The target is a MerR family transcriptional regulator from Flavobacteriia, possibly just one domain of it.

Target: MKKPTVISIQQFCTHYDIPPSFIESLSDFDIIEIIVDDQKYIDVNQITIIEKMIRLHYDLNVNFEGLDVILNLLSRIENLQNEINSLHNKLDFHNHNLLT

Starting binder, an 85-residue minibinder: GEKLEELRELRRRFRRTKNELEDLLKDLVKVIKENSESSGEDSPDVPLLIRLLETDVRRFYPFMMAQFDRLERELEEAERERERQ

The structures here, and every gain or loss in binding, come from a computational model's predictions; nobody has measured any of them.

### N35->R/Q67->I

Once N35->R/Q67->I was introduced, the predicted interaction between this binder and the target weakened. N35, on the binder's first helix, had sat against the target's G66, while Q67 on the second helix only grazed the target's L91. The model gave no trustworthy placement for either new side chain. Arginine is much longer than asparagine and charged, so it may have fitted poorly beside G66, but the pair can't be separated. The starting binder stayed the working design.

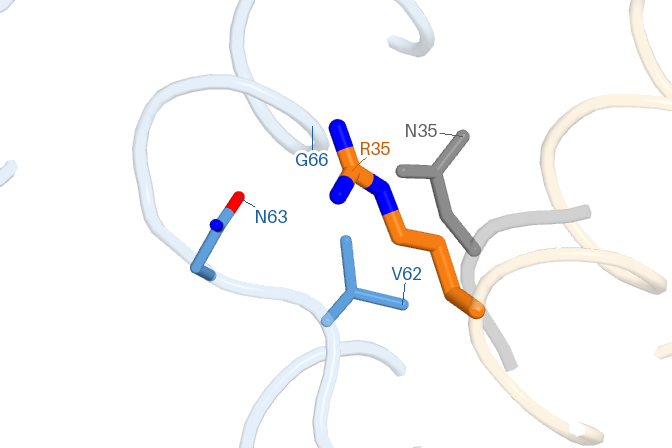
Close-up of N35->R near the target's V62, N63 and G66, with the old side chain in gray, the new one in orange and target residues in blue. Dashes in these pictures mark polar contacts in a single prediction; the text counts only contacts that most of the models share.

### F14->A/L71->V

Predicted binding after F14->A/L71->V was on par with that of the working design. On helix 1, F14 had rested on the target's L87, and alanine was left with only a faint touch there. On helix 2, L71 had covered the target's L91, N95 and L98; valine kept the first two and lost L98. The binder's M64 also let go of L91. These losses don't explain a level result. Neither change was kept.

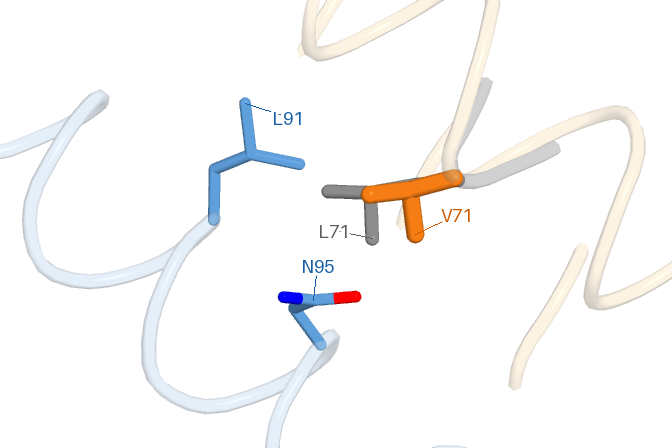
Close-up of L71->V by the target's L91 and N95, with the old binder laid onto the new pose.

### V31->W/L53->M

Quick pass on V31->W/L53->M: it was predicted to hurt binding. V31, on helix 1, had packed against the target's V69, I70 and L73. L53, on helix 2, made only slight contact with the target's Q81. Neither replacement came back with a reliable pose. Tryptophan is far bigger than valine, so crowding at 31 is a fair inference, though L53->M may have contributed. The working design didn't change.

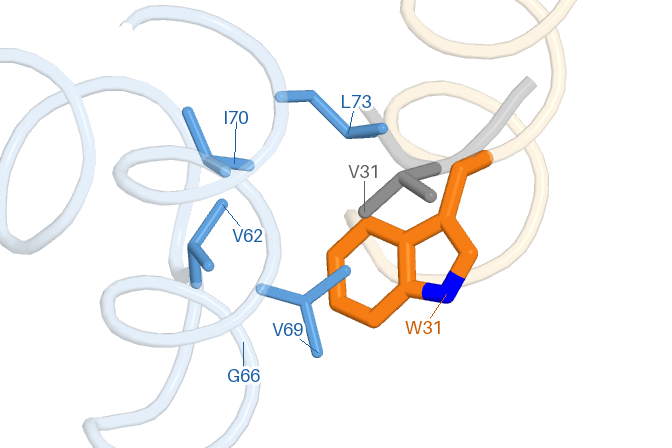
Close-up of V31->W with the target's V62, G66, V69, I70 and L73.

### L49->Y/E74->L

The L49->Y/E74->L variant looked like a better binder than the working design, by prediction. Both positions are on helix 2. L49 had no lasting contact with the target, and tyrosine gained a light one with the target's R55 and L56. E74 had brushed the target's L98, and its leucine replacement held nothing steadily. Elsewhere, the binder's L28 picked up the target's L74 while D27 lost L73. Those contacts are too thin to account for the gain. Both changes were carried forward.

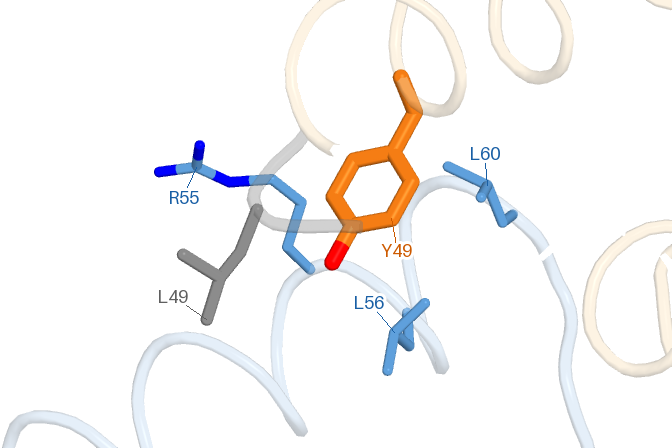
Close-up of L49->Y near the target's R55, L56 and L60, with the old binder laid onto the new pose.

### T17->V/E37->T

With T17->V/E37->T, the predicted association of this binder with the target held steady. Both residues are on helix 1. V17 kept all of T17's packing on the target's L80, E83 and I84, plausibly because valine and threonine are so alike in size. E37 had leaned on the target's N61; T37 instead hydrogen-bonded to it, through its own backbone and also from its side chain to N61's backbone. The binder's L28 lost I77, while F14 gained I84. The changes were set aside.

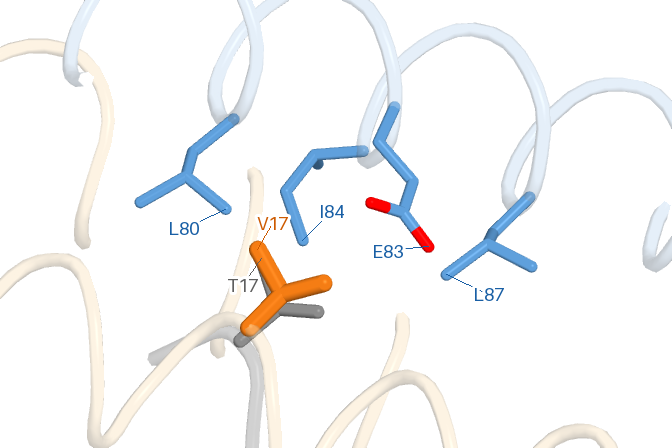
Close-up of T17->V among the target's L80, E83, I84 and L87.

### E20->D/L28->F/L53->N/L71->M

With E20->D/L28->F/L53->N/L71->M, the binder was predicted to bind the target much less tightly. On helix 1, E20 had packed on the target's L80, and L28 had nestled among its I70, L73, L74 and I77. On helix 2, L71 had covered the target's L91, while L53 had no lasting contact. The model placed none of the four replacements with confidence, so the blame can't be divided. The working design stood.

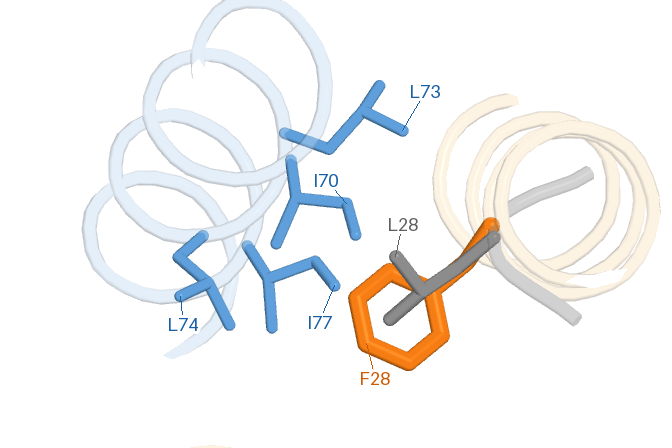
Close-up of L28->F with the target's I70, L73, L74 and I77.

### R13->F/S36->P

Once R13->F/S36->P was introduced, the predicted interaction weakened sharply. R13, on helix 1, had formed a salt bridge with the target's E83 and packed on L87, despite lying close to the like-charged K90. S36, further along the helix, lightly touched the target's L60, N61 and V62. Neither new residue was placed reliably. Phenylalanine has no charge to offer E83, which probably mattered, though the proline came along with it. Neither change was kept.

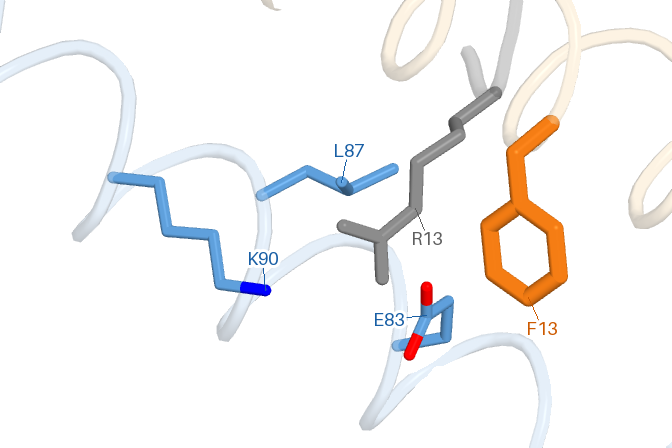
Close-up of R13->F by the target's E83, L87 and K90, with the variant laid onto the earlier design's pose.

### L7->E/L25->F/Y49->F/R70->H

Predicted binding after L7->E/L25->F/Y49->F/R70->H was far worse than that of the working design. All four residues had made only marginal contact: L7 with the target's L91 and L25 with its I77, both from helix 1; Y49 with R55 and L56, and R70 with N95, both from helix 2. No replacement got a dependable pose. Such light contacts don't explain so large a drop, and no single change can be blamed. All four were dropped.

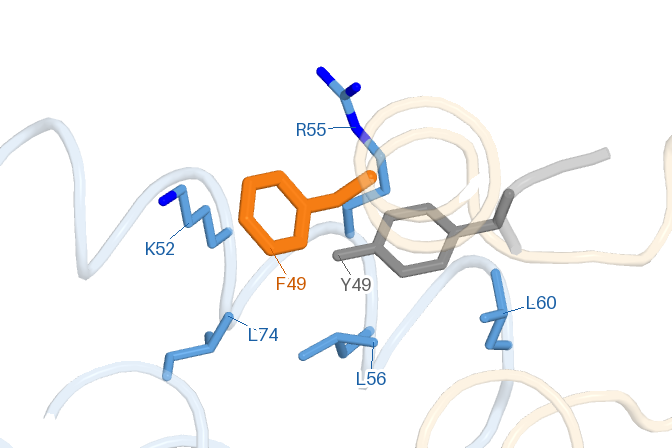
Close-up of Y49->F near the target's K52, R55, L56, L60 and L74, with the variant laid onto the earlier design's pose.

### L21->K/Q67->H

Quick pass on L21->K/Q67->H: it was predicted to help binding. On helix 1, K21 kept L21's packing on the target's I77 and L80 and added a hydrogen bond to Q81. On helix 2, H67 packed properly on the target's L91, which Q67 had only skimmed. The binder's F14 and Y61 also settled onto I84. Lysine's long chain can lie along greasy residues while its charged end meets a polar one, a likely part of the gain. Both changes joined the working design.

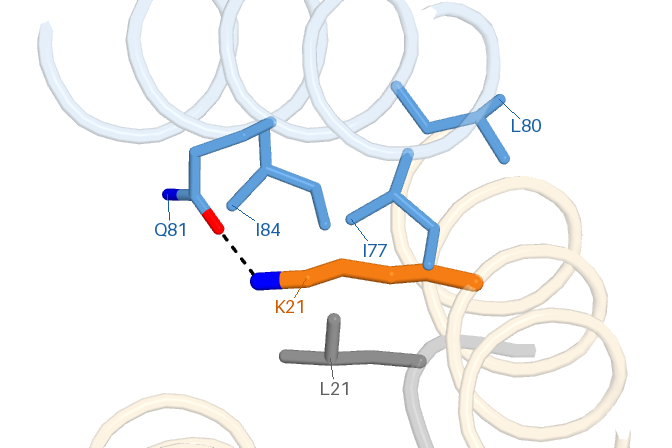
Close-up of L21->K with the target's I77, L80, Q81 and I84.

### L10->D/S39->N

The L10->D/S39->N variant was predicted to be a better binder than the working design. L10, on helix 1, had packed on the target's K90. D10 made a salt bridge with K90, packed on L87 and hydrogen-bonded to H94. N39, near the end of the same helix, had no steady contact, just like the serine before it. A negative charge facing a lysine is the likeliest reason for the gain. The binder's L7 also reached H94. Both changes were kept.

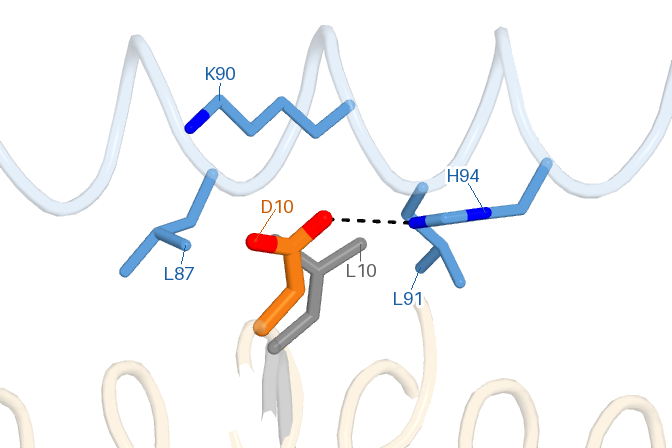
Close-up of L10->D by the target's L87, K90, L91 and H94.

### L7->A/D10->N

With L7->A/D10->N, the predicted association with the target deteriorated. On helix 1, A7 lost L7's packing on the target's H94. N10 still touched L87 but gave up the salt bridge with K90 and the hydrogen bond to H94. Asparagine is close to aspartate in size but carries no charge, so the missing salt bridge probably counted, with the trimmed L7 as a possible partner in the loss. The working design kept L7 and D10.

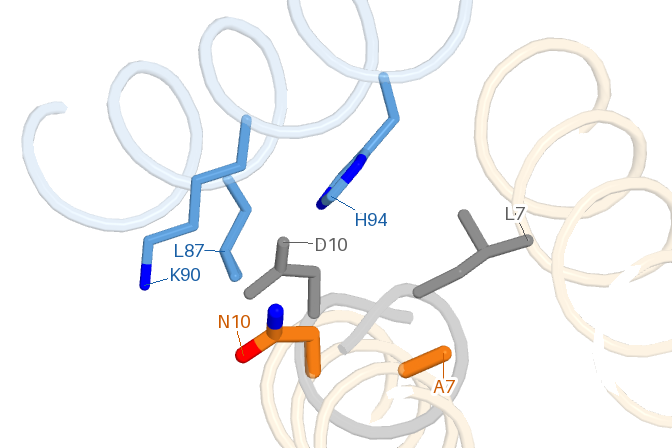
Close-up of D10->N and L7->A with the target's L87, K90 and H94.

### R13->Y/L28->F/S36->T/L74->V

With R13->Y/L28->F/S36->T/L74->V, the binder was predicted to bind the target less tightly. On helix 1, Y13 swapped the salt bridge with the target's E83 for a hydrogen bond. F28 kept I70 and L74 but lost L73 and I77, and T36 moved from L60 to N61 and V62. On helix 2, V74 still packed on the target's L98. The reduced packing at 28 may have contributed, but four changes moved together. None was kept.

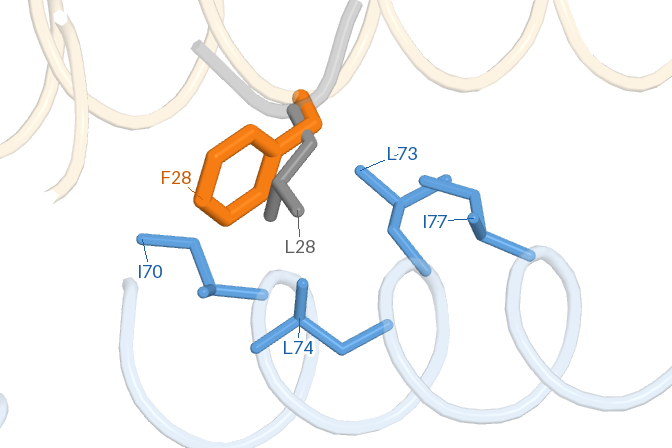
Close-up of L28->F among the target's I70, L73, L74 and I77.

### V31->F/N35->S

Once V31->F/N35->S was introduced, the predicted interaction persisted unaltered. Both residues are on helix 1. F31 held the target's V69 and I70 and added G66, and S35 stayed on V62 as N35 had. The binder's E6 gained a salt bridge with K90, while D10 lost its hydrogen bond to H94. Gains and losses may simply have offset each other. The working design remained as it was.

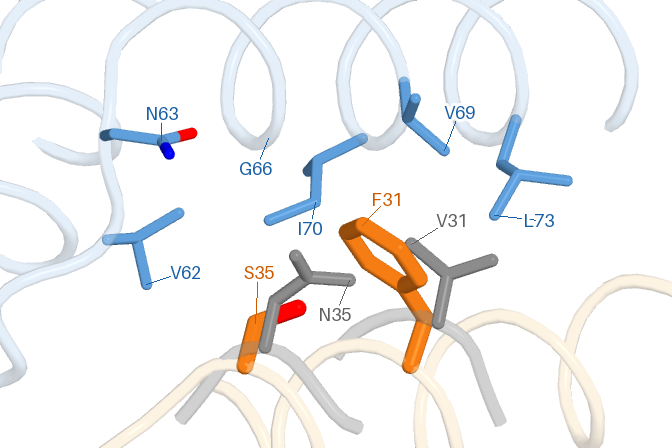
Close-up of V31->F and N35->S with the target's V62, N63, G66, V69, I70 and L73.

### E20->R/F68->Y

Predicted binding after E20->R/F68->Y was on par with that of the working design. On helix 1, R20 packed on the target's L80 just as E20 had, despite the reversed charge. On helix 2, Y68 stayed on L91 like the phenylalanine it replaced. The level result fits two replacements that preserved their main contacts. Neither was carried forward.

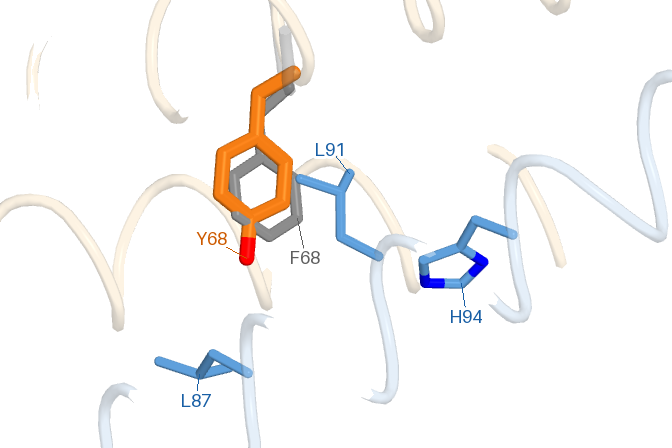
Close-up of F68->Y near the target's L87, L91 and H94.

### F14->Q/L75->I

Quick pass on F14->Q/L75->I: it was predicted to hurt binding badly. F14, on helix 1, had packed on the target's I84 and L87, and L75, late in helix 2, on its L98. Neither replacement was placed with confidence. Glutamine puts a polar group against greasy residues, a plausible cost that alanine at 14 would have avoided. L75->I could share the blame. Both were rejected.

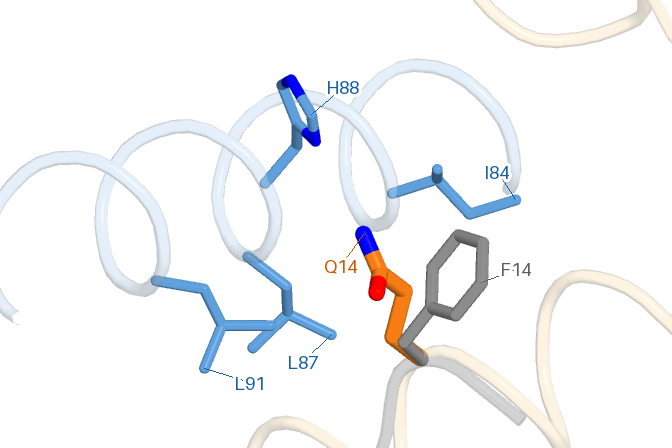
Close-up of F14->Q by the target's I84, L87, H88 and L91.

### T17->L/L28->Y/S36->L/D56->H

The T17->L/L28->Y/S36->L/D56->H variant looked like a much worse binder than the working design, by prediction. On helix 1, T17 had packed on the target's L80, E83 and I84 and hydrogen-bonded to E83; L28 had filled the space by I70, L73, L74 and I77; S36 had rested on L60. D56, on helix 2, barely met Q81. With no reliable pose for any replacement, the cause stays open. The working design was unchanged.

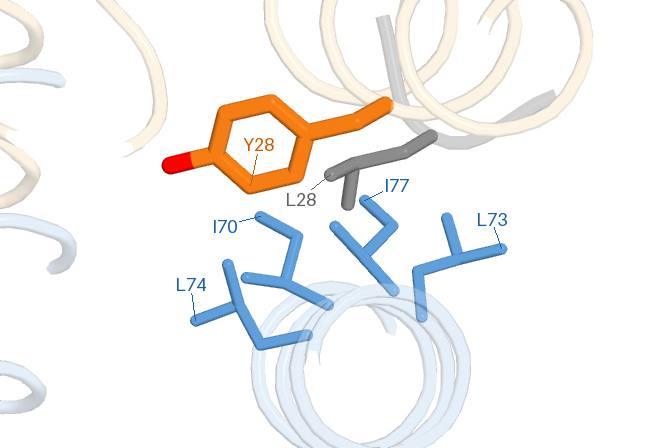
Close-up of L28->Y with the target's I70, L73, L74 and I77.

### F14->Y/D56->H/Y61->H/M64->Y

With F14->Y/D56->H/Y61->H/M64->Y, the predicted association deteriorated. On helix 1, Y14 kept the target's I84 and L87 and added H88 and L91. Helix 2 fared differently: H61 lost Y61's hydrogen bond to Q81 and packing on I84, Y64 left H88 and L91 for a faint touch on the target's Y16, and H56 held nothing. The whole pose shifted, so the helix 2 losses are a likely cause, but not one that can be pinned to a residue. Nothing was kept.

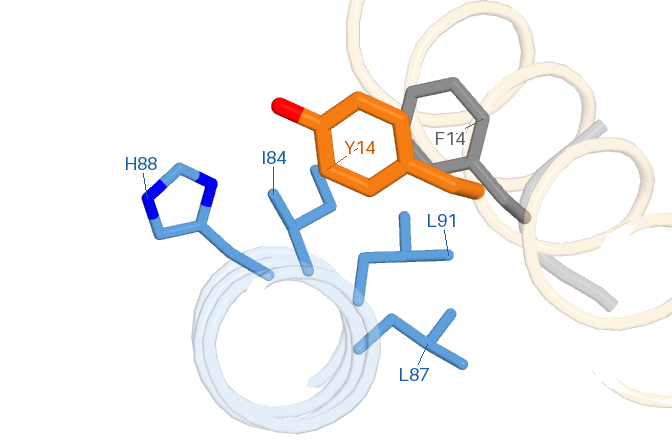
Close-up of F14->Y among the target's I84, L87, H88 and L91.

### N35->E/E37->K

With N35->E/E37->K, the binder was predicted to bind the target just as tightly. Both residues are near the end of helix 1. E35 stayed on the target's V62 and added G66. K37 formed a backbone-to-backbone hydrogen bond with L60, where E37 had held nothing steady. The binder's E6 also gained a salt bridge with K90. Why these additions brought no predicted gain isn't clear from the contacts. The changes were left out.

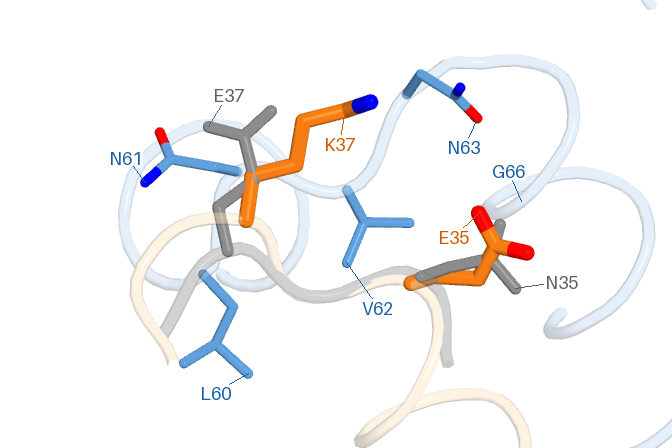
Close-up of N35->E and E37->K with the target's L60, N61, V62, N63 and G66.

### N35->I/L52->E/E81->R/Q85->R

Once N35->I/L52->E/E81->R/Q85->R was introduced, the predicted interaction strengthened. I35, on helix 1, packed on the target's V62 and G66, where N35 had touched only V62. E52 and R81 on helix 2, and R85 at the tail, had no steady contact, like the residues they replaced. The binder's N39 gained hydrogen bonds with N61, while V31 lost V69 and I70. A greasy side chain suits V62, which may have helped. All four changes were kept.

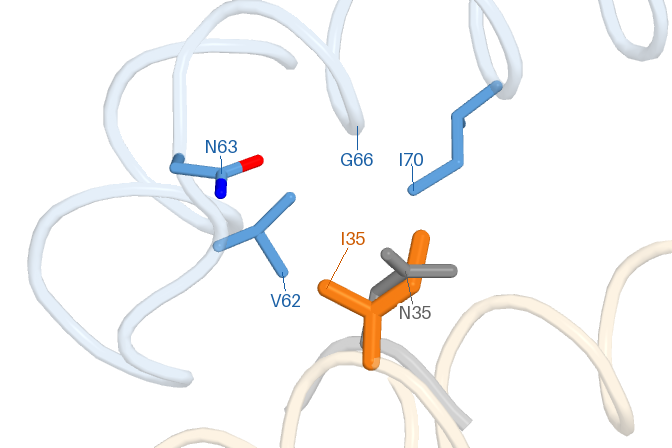
Close-up of N35->I by the target's V62, N63, G66 and I70.

### Where the design ended up

That last variant was the best overall, and it was predicted to bind far better than the starting binder.

Final binder: GEKLEELREDRRRFRRTKNEKEDLLKDLVKVIKEISESNGEDSPDVPLYIRELETDVRRFYPFMMAHFDRLERLLEEAERRRERR

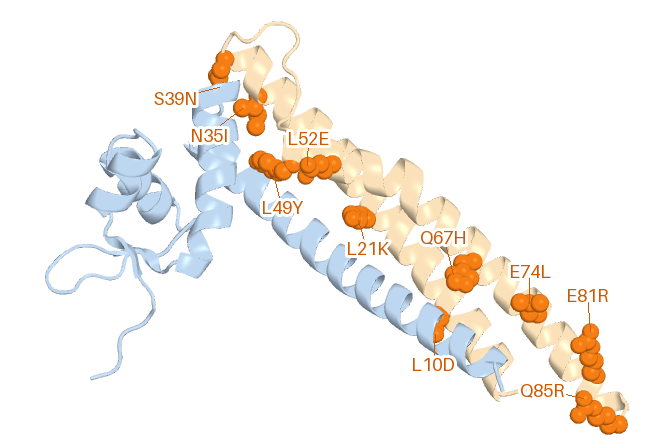
The whole final complex, with the target in pale blue, the binder in pale orange and the side chains that differ from the start shown as orange spheres.

### What this target wants from a binder

The predictions favor a two-helix binder that pairs greasy packing with a few well-placed charges. On helix 1, position 10 wants a negative charge for the target's K90, and position 13 is best left as arginine for E83; both replacements tried there came out worse, though always in company. Lysine suits 21, where it can pack and still reach Q81.

Position 28 favors leucine against I70, L73, L74 and I77: every variant with an aromatic there lost ground, always alongside other changes. Position 14 should avoid glutamine, while alanine looked tolerable. Position 31 took phenylalanine but perhaps not tryptophan. At 35, isoleucine arrived with the gain, serine and glutamate were neutral, and arginine came with a loss. S36 is safest untouched.

On helix 2, keep Y61 and M64 over Q81, I84, H88 and L91, and keep leucine at 75 near L98. Tyrosine at 49 and histidine at 67 came in with gains, and position 68 accepted either phenylalanine or tyrosine. Many of these lessons rest on changes made together, so single changes would be the cleanest next check.